# Side-chain changes in a minibinder against a pyridoxamine 5'-phosphate oxidase family protein

A binder approaching a β-sheet must cover exposed hydrophobic side chains while accommodating the polar and charged groups among them. This site, on a pyridoxamine 5'-phosphate oxidase family protein from Actinophytocola sp., posed that problem with strands bearing valine and isoleucine alongside serine, threonine, arginine and acidic residues. The binder was a helical protein of 83 residues.

Target sequence: MIATRVTELGKRECWALLENSEIGRLSYTESAMPVVRAVPFEVDGSGIVVALRASTVRAGAFGRPTIVAFEAGEWARGRYRGWSVRLVGRALAVPDHRPARTSWTDGEPSLYVRVSADVLAGERVGPANDAHPLPRPRGG

Starting binder sequence: MLRDFFYELAEEIEEVGRDPEALREVFRRFYEALREEGGESLYLLLVSYVLAELDDTGEIFDIFVEAYKEAEEEREREEEEER

Modelled complex:
């Protein structure tokens, strides 16, 4: 058994990790059913914007503020170390969004959704006996 | 487990309605229960699902956000005092 340590992340480190990540998981409900989708995202102001495939959501989805959860993280295979940043906030479609990155989608129409970071929390996991910091996520 | 906490939280929110102090107490109690189980991530997910169904105006969500921040601040103070 490998003993592990979980360390809470401060807000600045959470944002730095999000800024160096490109894919996360958006959790929301459709007709009282939980749905989790992997989504490309980017930090935008004090929140994030995610891209959903328009064909996978109902018409009018996120037309008014909707409470959602989001998580991004990276985990080293077989080393019991990594990080996770989570937020809970209000999601709203932003049809005028212009992504900072080109080619966010593979040609399918996207619904861009802004999510506020009303609650932001993060953690780092590593071996309890390891004094070294967790590996940095790879940037683009 | 997760299904049980979902229904319990939803039921208690419906019982207290929009009373801010009662809502804060519900959120405080569930926060503490799920942290003792090692489940702060689970608590945030649970609350997001429940409030997406119950909170049309965002008023309950605003109370949750305040309660969560207060709980975090209290925990940080307790940890500093234990040093």
């Amino acid at each position: 058994m490998i003993a592990t340590r979980v360390t809470e992340l401060g807000k600045r480190e959470c944002w730095a990790l999000l800024e160096n990540s490109e894919i996360g998981r958006l959790s929301y409900t459709e007709s009282a059913m939980p749905v989790v989708r992997a989504v490309p995202f980017e930090v935008d102001g004090s929140g994030i914007v995610v891209a959903l495939r328009a064909s996978t959501v109902r018409a009018g989805a996120f037309g008014r503020p909707t409470i959602v959860a989001f998580e991004a993280g990276e985990w080293a295979r077989g080393r019991y170390r990594g990080w996770s940043v989570r937020l809970v906030g209000r999601a709203l479609a932003v049809p005028d969004h212009r992504p900072a990155r080109t080619s966010w989608t593979d040609g399918e129409p996207s619904l861009y959704v802004r999510v506020s970071a009303d609650v932001l929390a993060g953690e780092r996991v590593g071996p309890a006996n390891d004094a070294h910091p967790l590996p940095r996520p790879r940037g683009g | 487990m997760l299904r049980d906490f979902f229904y319990e939280l939803a039921e208690e929110i419906e019982e207290v309605g929009r009373d801010p102090e009662a809502l804060r107490e519900v959120f405080r109690r569930f926060y503490e229960a799920l942290r003792e189980e090692g489940g702060e991530s689970l608590y945030l997910l649970l609350v997001s699902y429940v409030l997406a169904e119950l909170d049309d105006t965002g008023e309950i969500f605003d109370i949750f956000v305040e309660a969560y921040k207060e709980a975090e601040e209290e925990r940080e103070r307790e940890e500093e005092e234990e040093r």

All structures were computed, and each effect reflects a predicted interface score rather than a measurement. Every variant was compared with the parent sequence, the best design up to that point, and its changes were kept only where stated.

## 1. Binder positions 61 and 64

The first variant changed phenylalanine 61 to methionine and phenylalanine 64 to leucine, both in helix 4. Phe61 had covered target Ile67, Val88, Gly89, Arg90 and Asp118, while Phe64 only grazed Val119. The variant scored far below the parent sequence. No reliable binding geometry emerged, perhaps because aliphatic side chains could not replace broad rings against the sheet.

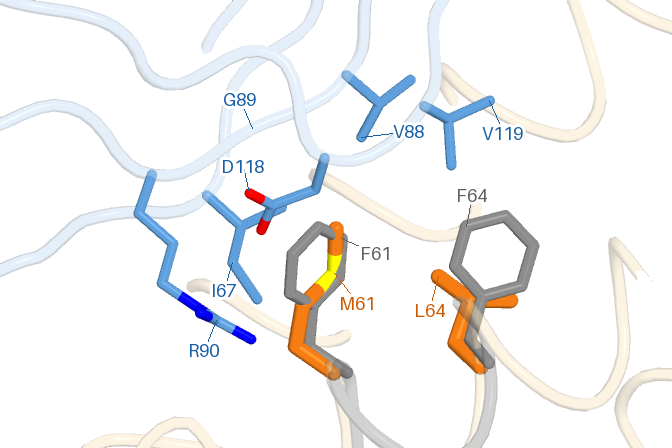
Phenylalanine 61 to methionine and phenylalanine 64 to leucine (old side chains gray, new orange), with target Ile67, Val88, Gly89, Arg90, Asp118 and Val119 in blue. Dashes in these pictures mark polar contacts in a single prediction; only those that persist from model to model count as bonds in the text.

## 2. Binder positions 40 and 48

In helix 3, glutamate 40 was changed to lysine and serine 48 to asparagine. Glu40 had lain near the similarly charged target Glu8, and Ser48 had brushed Ile67, Val68, Ala69 and Val88. The pair was predicted to destabilize the complex greatly, and the binder's placement became uncertain. Any electrostatic benefit from lysine may have been outweighed by a larger polar group crowding the hydrophobic patch.

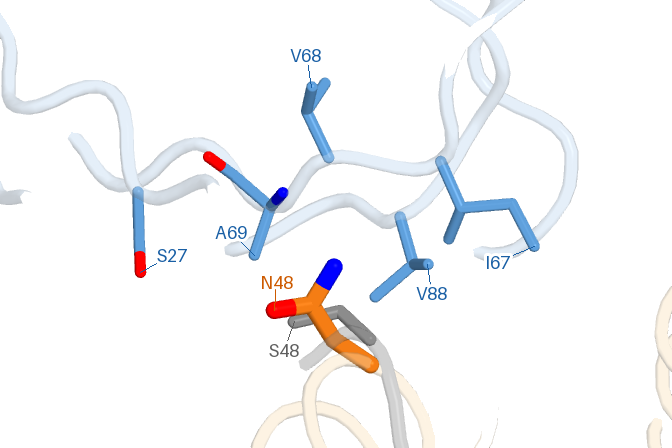
Serine 48 to asparagine, with target Ser27, Ile67, Val68, Ala69 and Val88.

## 3. Binder positions 44 and 53

Leucine 44 to phenylalanine was combined with glutamate 53 to phenylalanine. In helix 3, Leu44 had rested on target Val88 and Val119, and Glu53 on Ala32. The score fell below that of the parent sequence, with no trustworthy arrangement of the chains. Either ring may have been too bulky for its site.

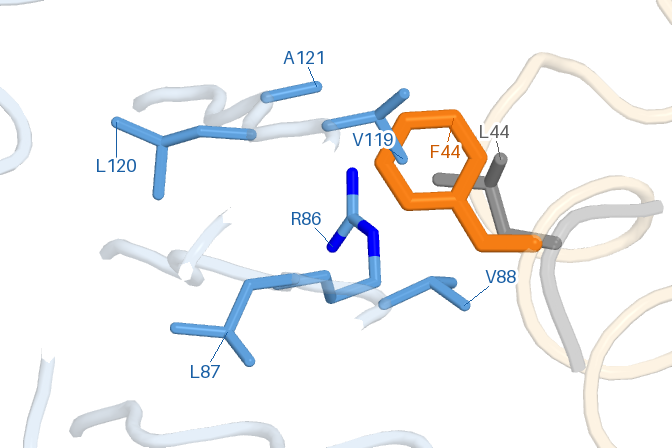
Leucine 44 to phenylalanine, near target Arg86, Val88, Val119 and Ala121.

## 4. Binder positions 53 and 61

This variant changed glutamate 53 to threonine and phenylalanine 61 to aspartate, altering the residues against target Ala32 and the patch around Val88, respectively. A large destabilization was predicted, and docking was ambiguous. Aspartate would plausibly be costly here, placing charge against hydrophobic residues and near target Asp118.

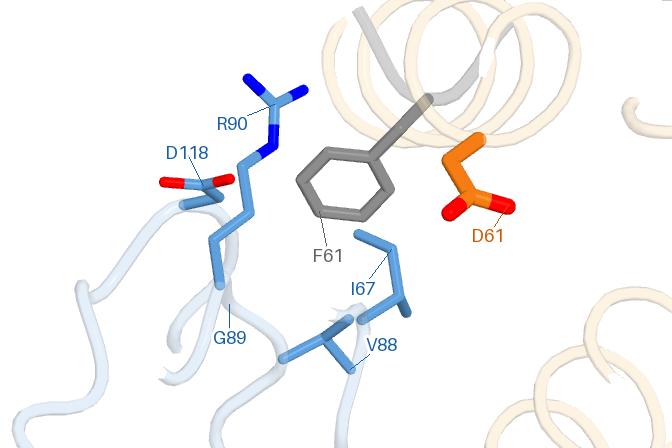
Phenylalanine 61 to aspartate, with target Ile67, Val88, Gly89, Arg90 and Asp118.

## 5. Binder positions 64 and 68

Phenylalanine 64 to methionine accompanied tyrosine 68 to phenylalanine. Both original rings faced target Val119 from helix 4, with Tyr68 making the firmer contact. Although conservative, the changes scored far below the parent sequence and left no dependable complex. Tyr68 had no identified hydrogen bond to the target, so the contacts did not readily explain the loss.

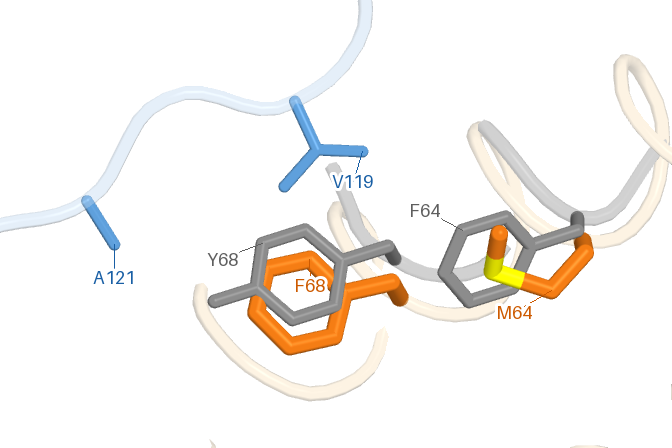
Phenylalanine 64 to methionine and tyrosine 68 to phenylalanine, beside target Val119 and Ala121.

## 6. Binder positions 45 and 51

Helix 3 received leucine 45 to asparagine and leucine 51 to glycine. Leu45 had lightly touched target Ser27 and Ala69, and Leu51 had skimmed Ile67. The variant was predicted to destabilize the complex severely, and its orientation was unresolved. Since the original contacts were slight, the leucines may also have supported the binder's own fold.

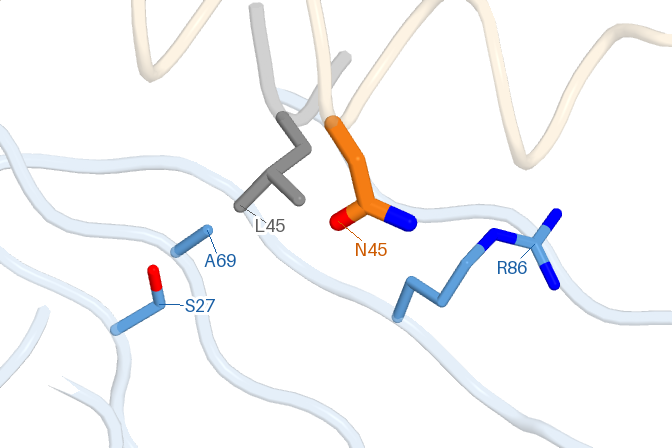
Leucine 45 to asparagine, near target Ser27, Ala69 and Arg86.

## 7. Binder positions 55 and 61

Aspartate 55 to asparagine altered a loop residue at the edge of target Ile67, while phenylalanine 61 to lysine replaced the ring over Ile67 and Val88. The result scored far below the parent sequence, without a credible binding mode. Lysine probably covered the patch poorly and brought positive charge toward target Arg90.

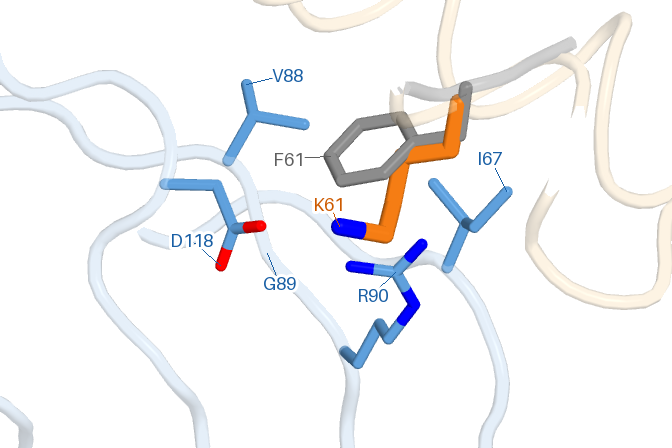
Phenylalanine 61 to lysine, laid onto the parent's pose, with target Ile67, Val88, Gly89, Arg90 and Asp118.

## 8. Binder positions 48 and 49

Serine 48 was changed to leucine and tyrosine 49 to valine. Ser48 had sat lightly over target Val68 and its neighbours, whereas Tyr49 had lain against Ser27, Tyr28, Thr29 and Pro34. Predicted stability dropped sharply, and the binder found no definite position. Crowding at 48, loss of the ring at 49, or both could have been responsible.

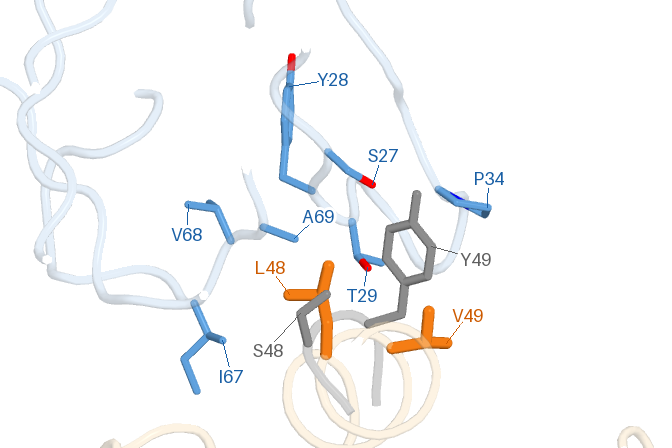
Serine 48 to leucine and tyrosine 49 to valine, with target Ser27 to Thr29, Pro34 and Ile67 to Ala69.

## 9. Binder positions 49 and 75

Tyrosine 49 to phenylalanine was paired with arginine 75 to aspartate. Tyr49 had contacted target Ser27 to Thr29 and Pro34, and Arg75 in helix 4 had formed a salt bridge with Glu8. The variant scored about level with the parent sequence and was not kept.

Phe49 retained all but the Thr29 contact, suggesting that the ring mattered more than the hydroxyl in this parent. Asp75 lost the salt bridge, but a new one between binder Glu72 and target Lys11 may have compensated.

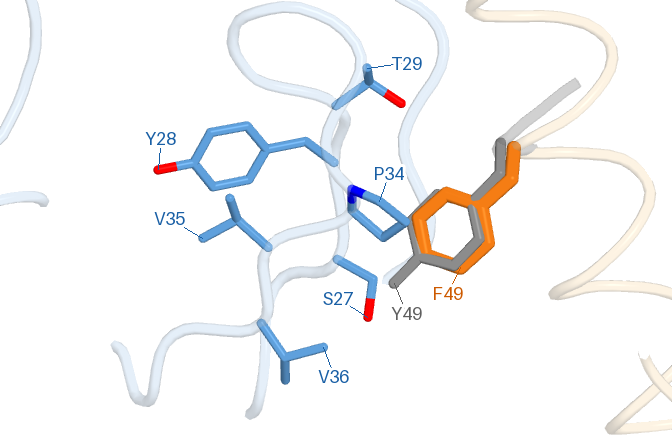
Tyrosine 49 to phenylalanine, with target Ser27 to Thr29 and Pro34 to Val36.

## 10. Binder positions 44 and 61

Leucine 44 to phenylalanine and phenylalanine 61 to valine altered two residues that shared target Val88. Together they were predicted to destabilize the complex greatly, leaving its geometry in doubt. Both side chains remained hydrophobic, which suggested that size and shape also mattered.

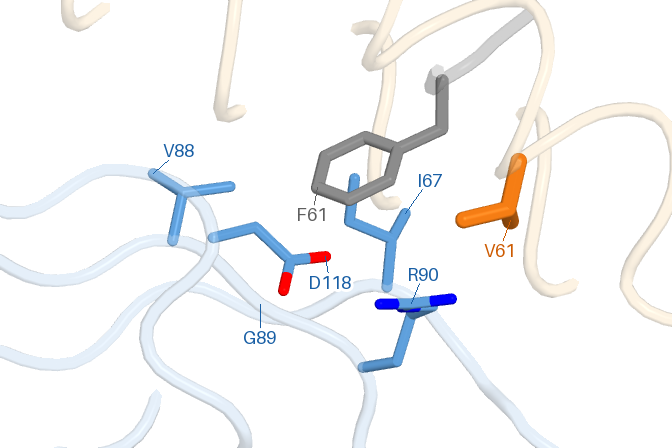
Phenylalanine 61 to valine, with target Ile67, Val88, Gly89, Arg90 and Asp118.

## 11. Binder positions 41 and 76

The changes were serine 41 to alanine and glutamate 76 to arginine. Ser41, in helix 3, had touched and hydrogen-bonded to target Arg86, while Glu76, in helix 4, had no persistent target partner. This variant scored above the parent sequence and replaced it.

Ala41 stayed against Arg86 without the hydrogen bond, Arg76 formed a salt bridge with target Glu8, and binder Glu40 no longer lay close to that acid. Better charge pairing was a plausible cause, although alanine also favors helices and neither change was tested alone.

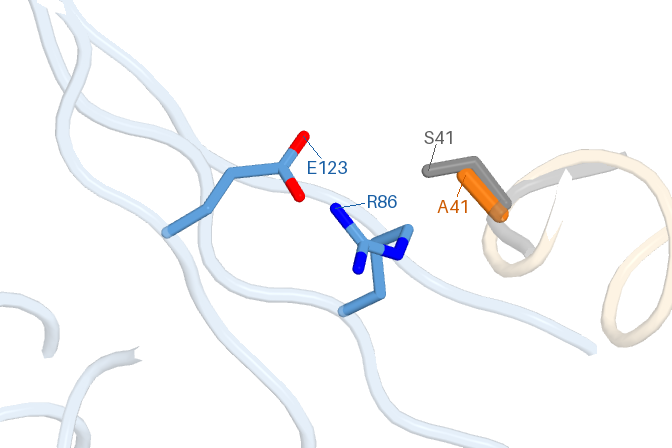
Serine 41 to alanine, with target Arg86 and Glu123.

## 12. Binder positions 48 and 82

Serine 48, now resting on target Val68, was changed to alanine, and glutamate 82, which had no lasting target contact, to arginine. Predicted stability was essentially unchanged, so the parent sequence was retained. Ala48 only brushed Ile67 to Ala69 and Val88, Arg82 found no partner, and binder Tyr49 lost contact with target Thr29. Position 48 apparently tolerated a small side chain without a hydroxyl.

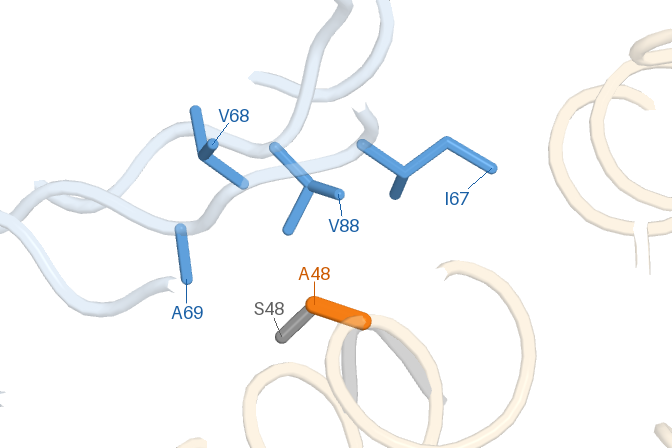
Serine 48 to alanine, with target Ile67, Val68, Ala69 and Val88.

## 13. Binder positions 62 and 68

Helix 4 was altered by aspartate 62 to glutamine and tyrosine 68 to threonine. Asp62 had formed a salt bridge with target Arg90, and Tyr68 had covered Val119. The variant scored far below the parent sequence and could not be placed with certainty. Losing the charge pair, the aromatic cover, or both offered a likely explanation.

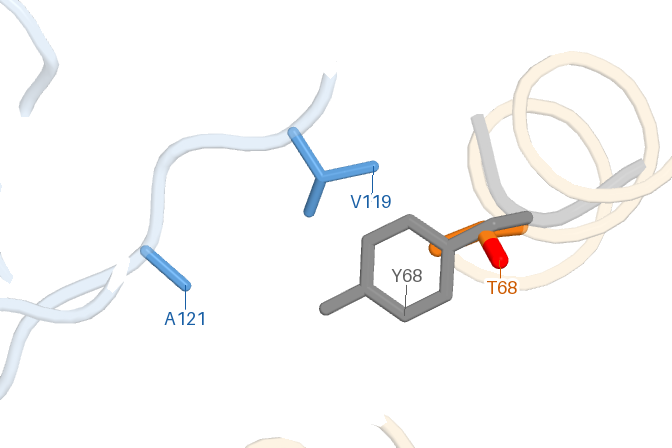
Tyrosine 68 to threonine, laid onto the parent's pose, with target Val119 and Ala121.

## 14. Binder positions 48 and 52

Serine 48 to alanine returned, this time with alanine 52 to glycine. Ser48 had contacted target Val68, while Ala52 had grazed Thr29 and Ile67. The combination was predicted to stabilize the complex and became the parent sequence.

Ala48 lay against Val68 and Ala69, and Gly52 only skimmed Ile67. Binder Leu44 gained contact with target Arg86, and Tyr49 exchanged its packing against Thr29 for a backbone hydrogen bond. Because Ala48 had brought no gain in variant 12, the glycine or the combination may have let helix 3 sit closer.

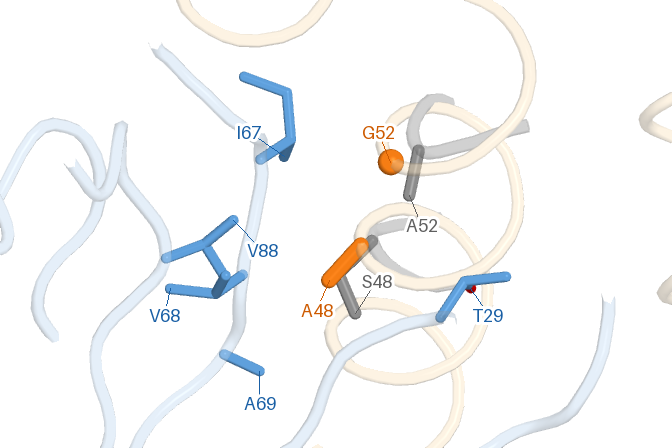
Serine 48 to alanine and alanine 52 to glycine, with target Thr29, Ile67 to Ala69 and Val88.

## 15. Binder positions 40 and 53

Glutamate 40 to isoleucine was combined with glutamate 53 to proline. Glu40 had no regular target contact, whereas Glu53 touched Thr29 and Ala32. The score rose above that of the parent sequence, and both changes were carried forward.

Ile40 made no persistent contact, Pro53 retained only Thr29, and binder Phe64 settled onto target Val119. Proline may have shaped the end of helix 3 favorably, but the contacts did not establish which change helped.

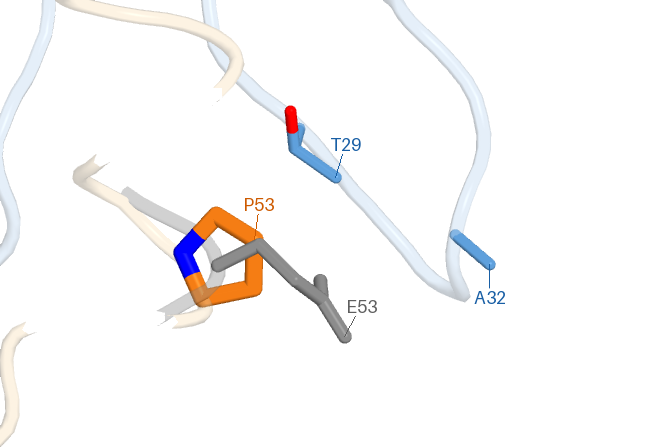
Glutamate 53 to proline, with target Thr29 and Ala32.

## 16. Binder positions 11 and 33

Glutamate 11 to arginine, in helix 1, accompanied alanine 33 to glutamate, in helix 2. Neither original residue had engaged the target. The variant scored about the same as the parent sequence and was set aside. The replacements also lacked target partners, which probably explained the indifference to charge.

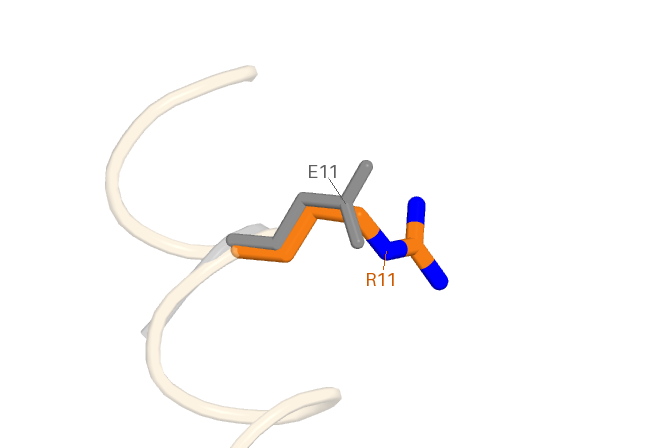
Glutamate 11 to arginine, with no target residue close enough to be drawn.

## 17. Binder positions 53 and 64

Proline 53 to asparagine and phenylalanine 64 to asparagine replaced residues lying against target Thr29 and Val119, respectively. The predicted complex was greatly destabilized and had no well-defined arrangement. An amide would cover valine poorly, and losing proline may have loosened the end of helix 3.

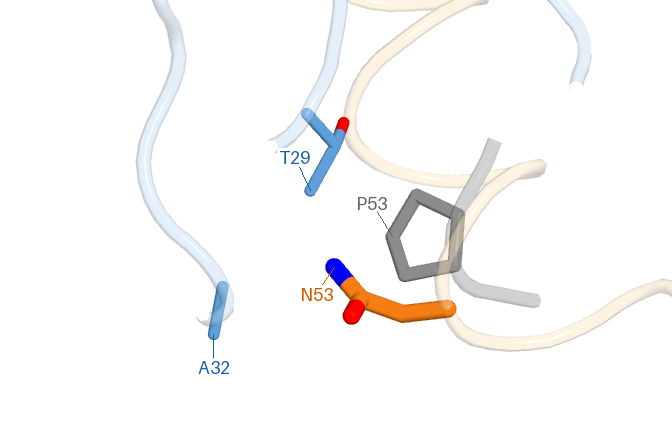
Proline 53 to asparagine, with target Thr29 and Ala32.

## 18. Binder positions 44 and 61

Leucine 44 was changed to tyrosine and phenylalanine 61 to asparagine. Leu44 had spanned target Arg86, Val88 and Val119, and Phe61 still covered the patch around Val88 and Gly89. The pair scored far below the parent sequence, with no convincing fit. As in earlier variants, added bulk at 44 or loss of the ring at 61 may have disrupted the central packing.

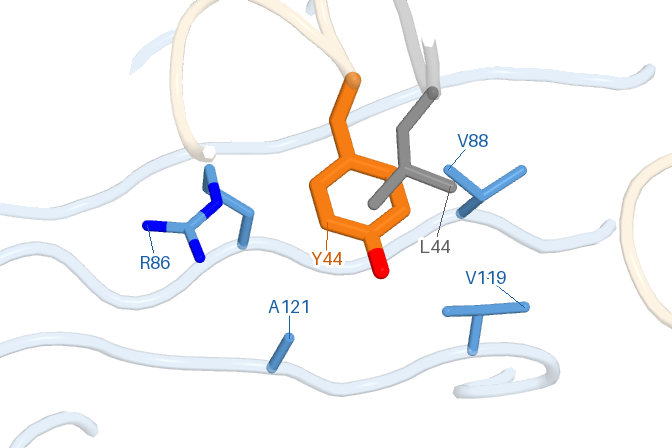
Leucine 44 to tyrosine, with target Arg86, Val88, Val119 and Ala121.

## 19. Binder positions 29 and 49

Arginine 29 to alanine, at a helix 2 position without steady target contacts, was paired with tyrosine 49 to histidine. Tyr49 had lain against target Ser27, Tyr28 and Pro34, hydrogen-bonding to Ser27, the Val35 backbone and, through a backbone interaction, Thr29. The changes were predicted to destabilize the complex greatly.

His49 kept the packing and the Ser27 and Thr29 bonds, lost Val35, and added bonds to Thr29 and the Tyr28 backbone. Contacts therefore explained little, especially as phenylalanine had been tolerated earlier. The smaller, more polar ring may have suited the site less well, or Arg29 may have supported the binder's fold.

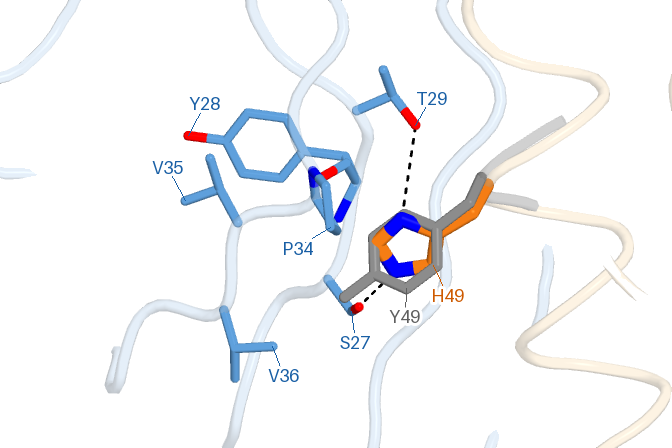
Tyrosine 49 to histidine, with target Ser27 to Thr29 and Pro34 to Val36.

## What the predictions favored at this site

The best design was variant 15, which combined Ile40, Ala41, Ala48, Gly52, Pro53 and Arg76. It scored far above the starting binder, and its interface was predicted with confidence.

Final binder sequence: MLRDFFYELAEEIEEVGRDPEALREVFRRFYEALREEGGIALYLLLVAYVLGPLDDTGEIFDIFVEAYKEAEEERRREEEEER

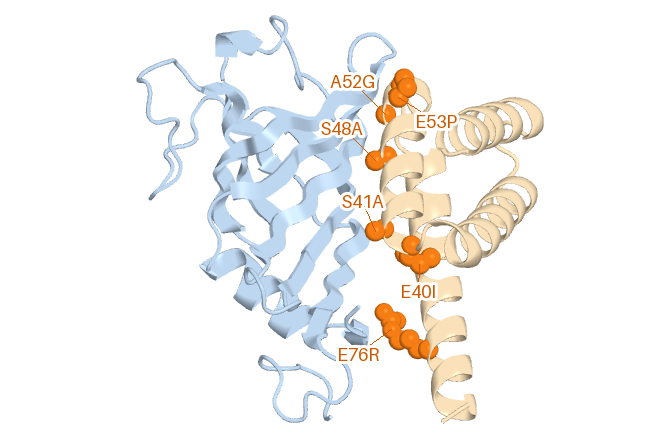
The final complex, with the target pale blue, the binder pale orange and side chains that differ from the start as orange spheres.

Because changes came in pairs, preferences at individual positions remained inferences. The predictions favored a hydrophobic centre, with binder Phe61 over target Ile67, Val88 and Gly89, Leu44 between Val88 and Val119, and Phe64, Val65 and Tyr68 around Val119. Helix 3 fared best with small residues at 41, 48 and 52, proline at 53, and tyrosine or phenylalanine at 49 against target Ser27, Tyr28 and Pro34.

At the edges, the favored design paired binder Asp62 with target Arg90, which also hydrogen-bonded to the Gly58 backbone. Binder Arg75 and Arg76 met target Glu8, although Glu72 remained near that like charge. The predictions argued against replacing the rings at 61, 64 and 68, placing aromatic bulk at 44, enlarging residue 48, using valine or histidine at 49, or removing Leu45 and Leu51 together.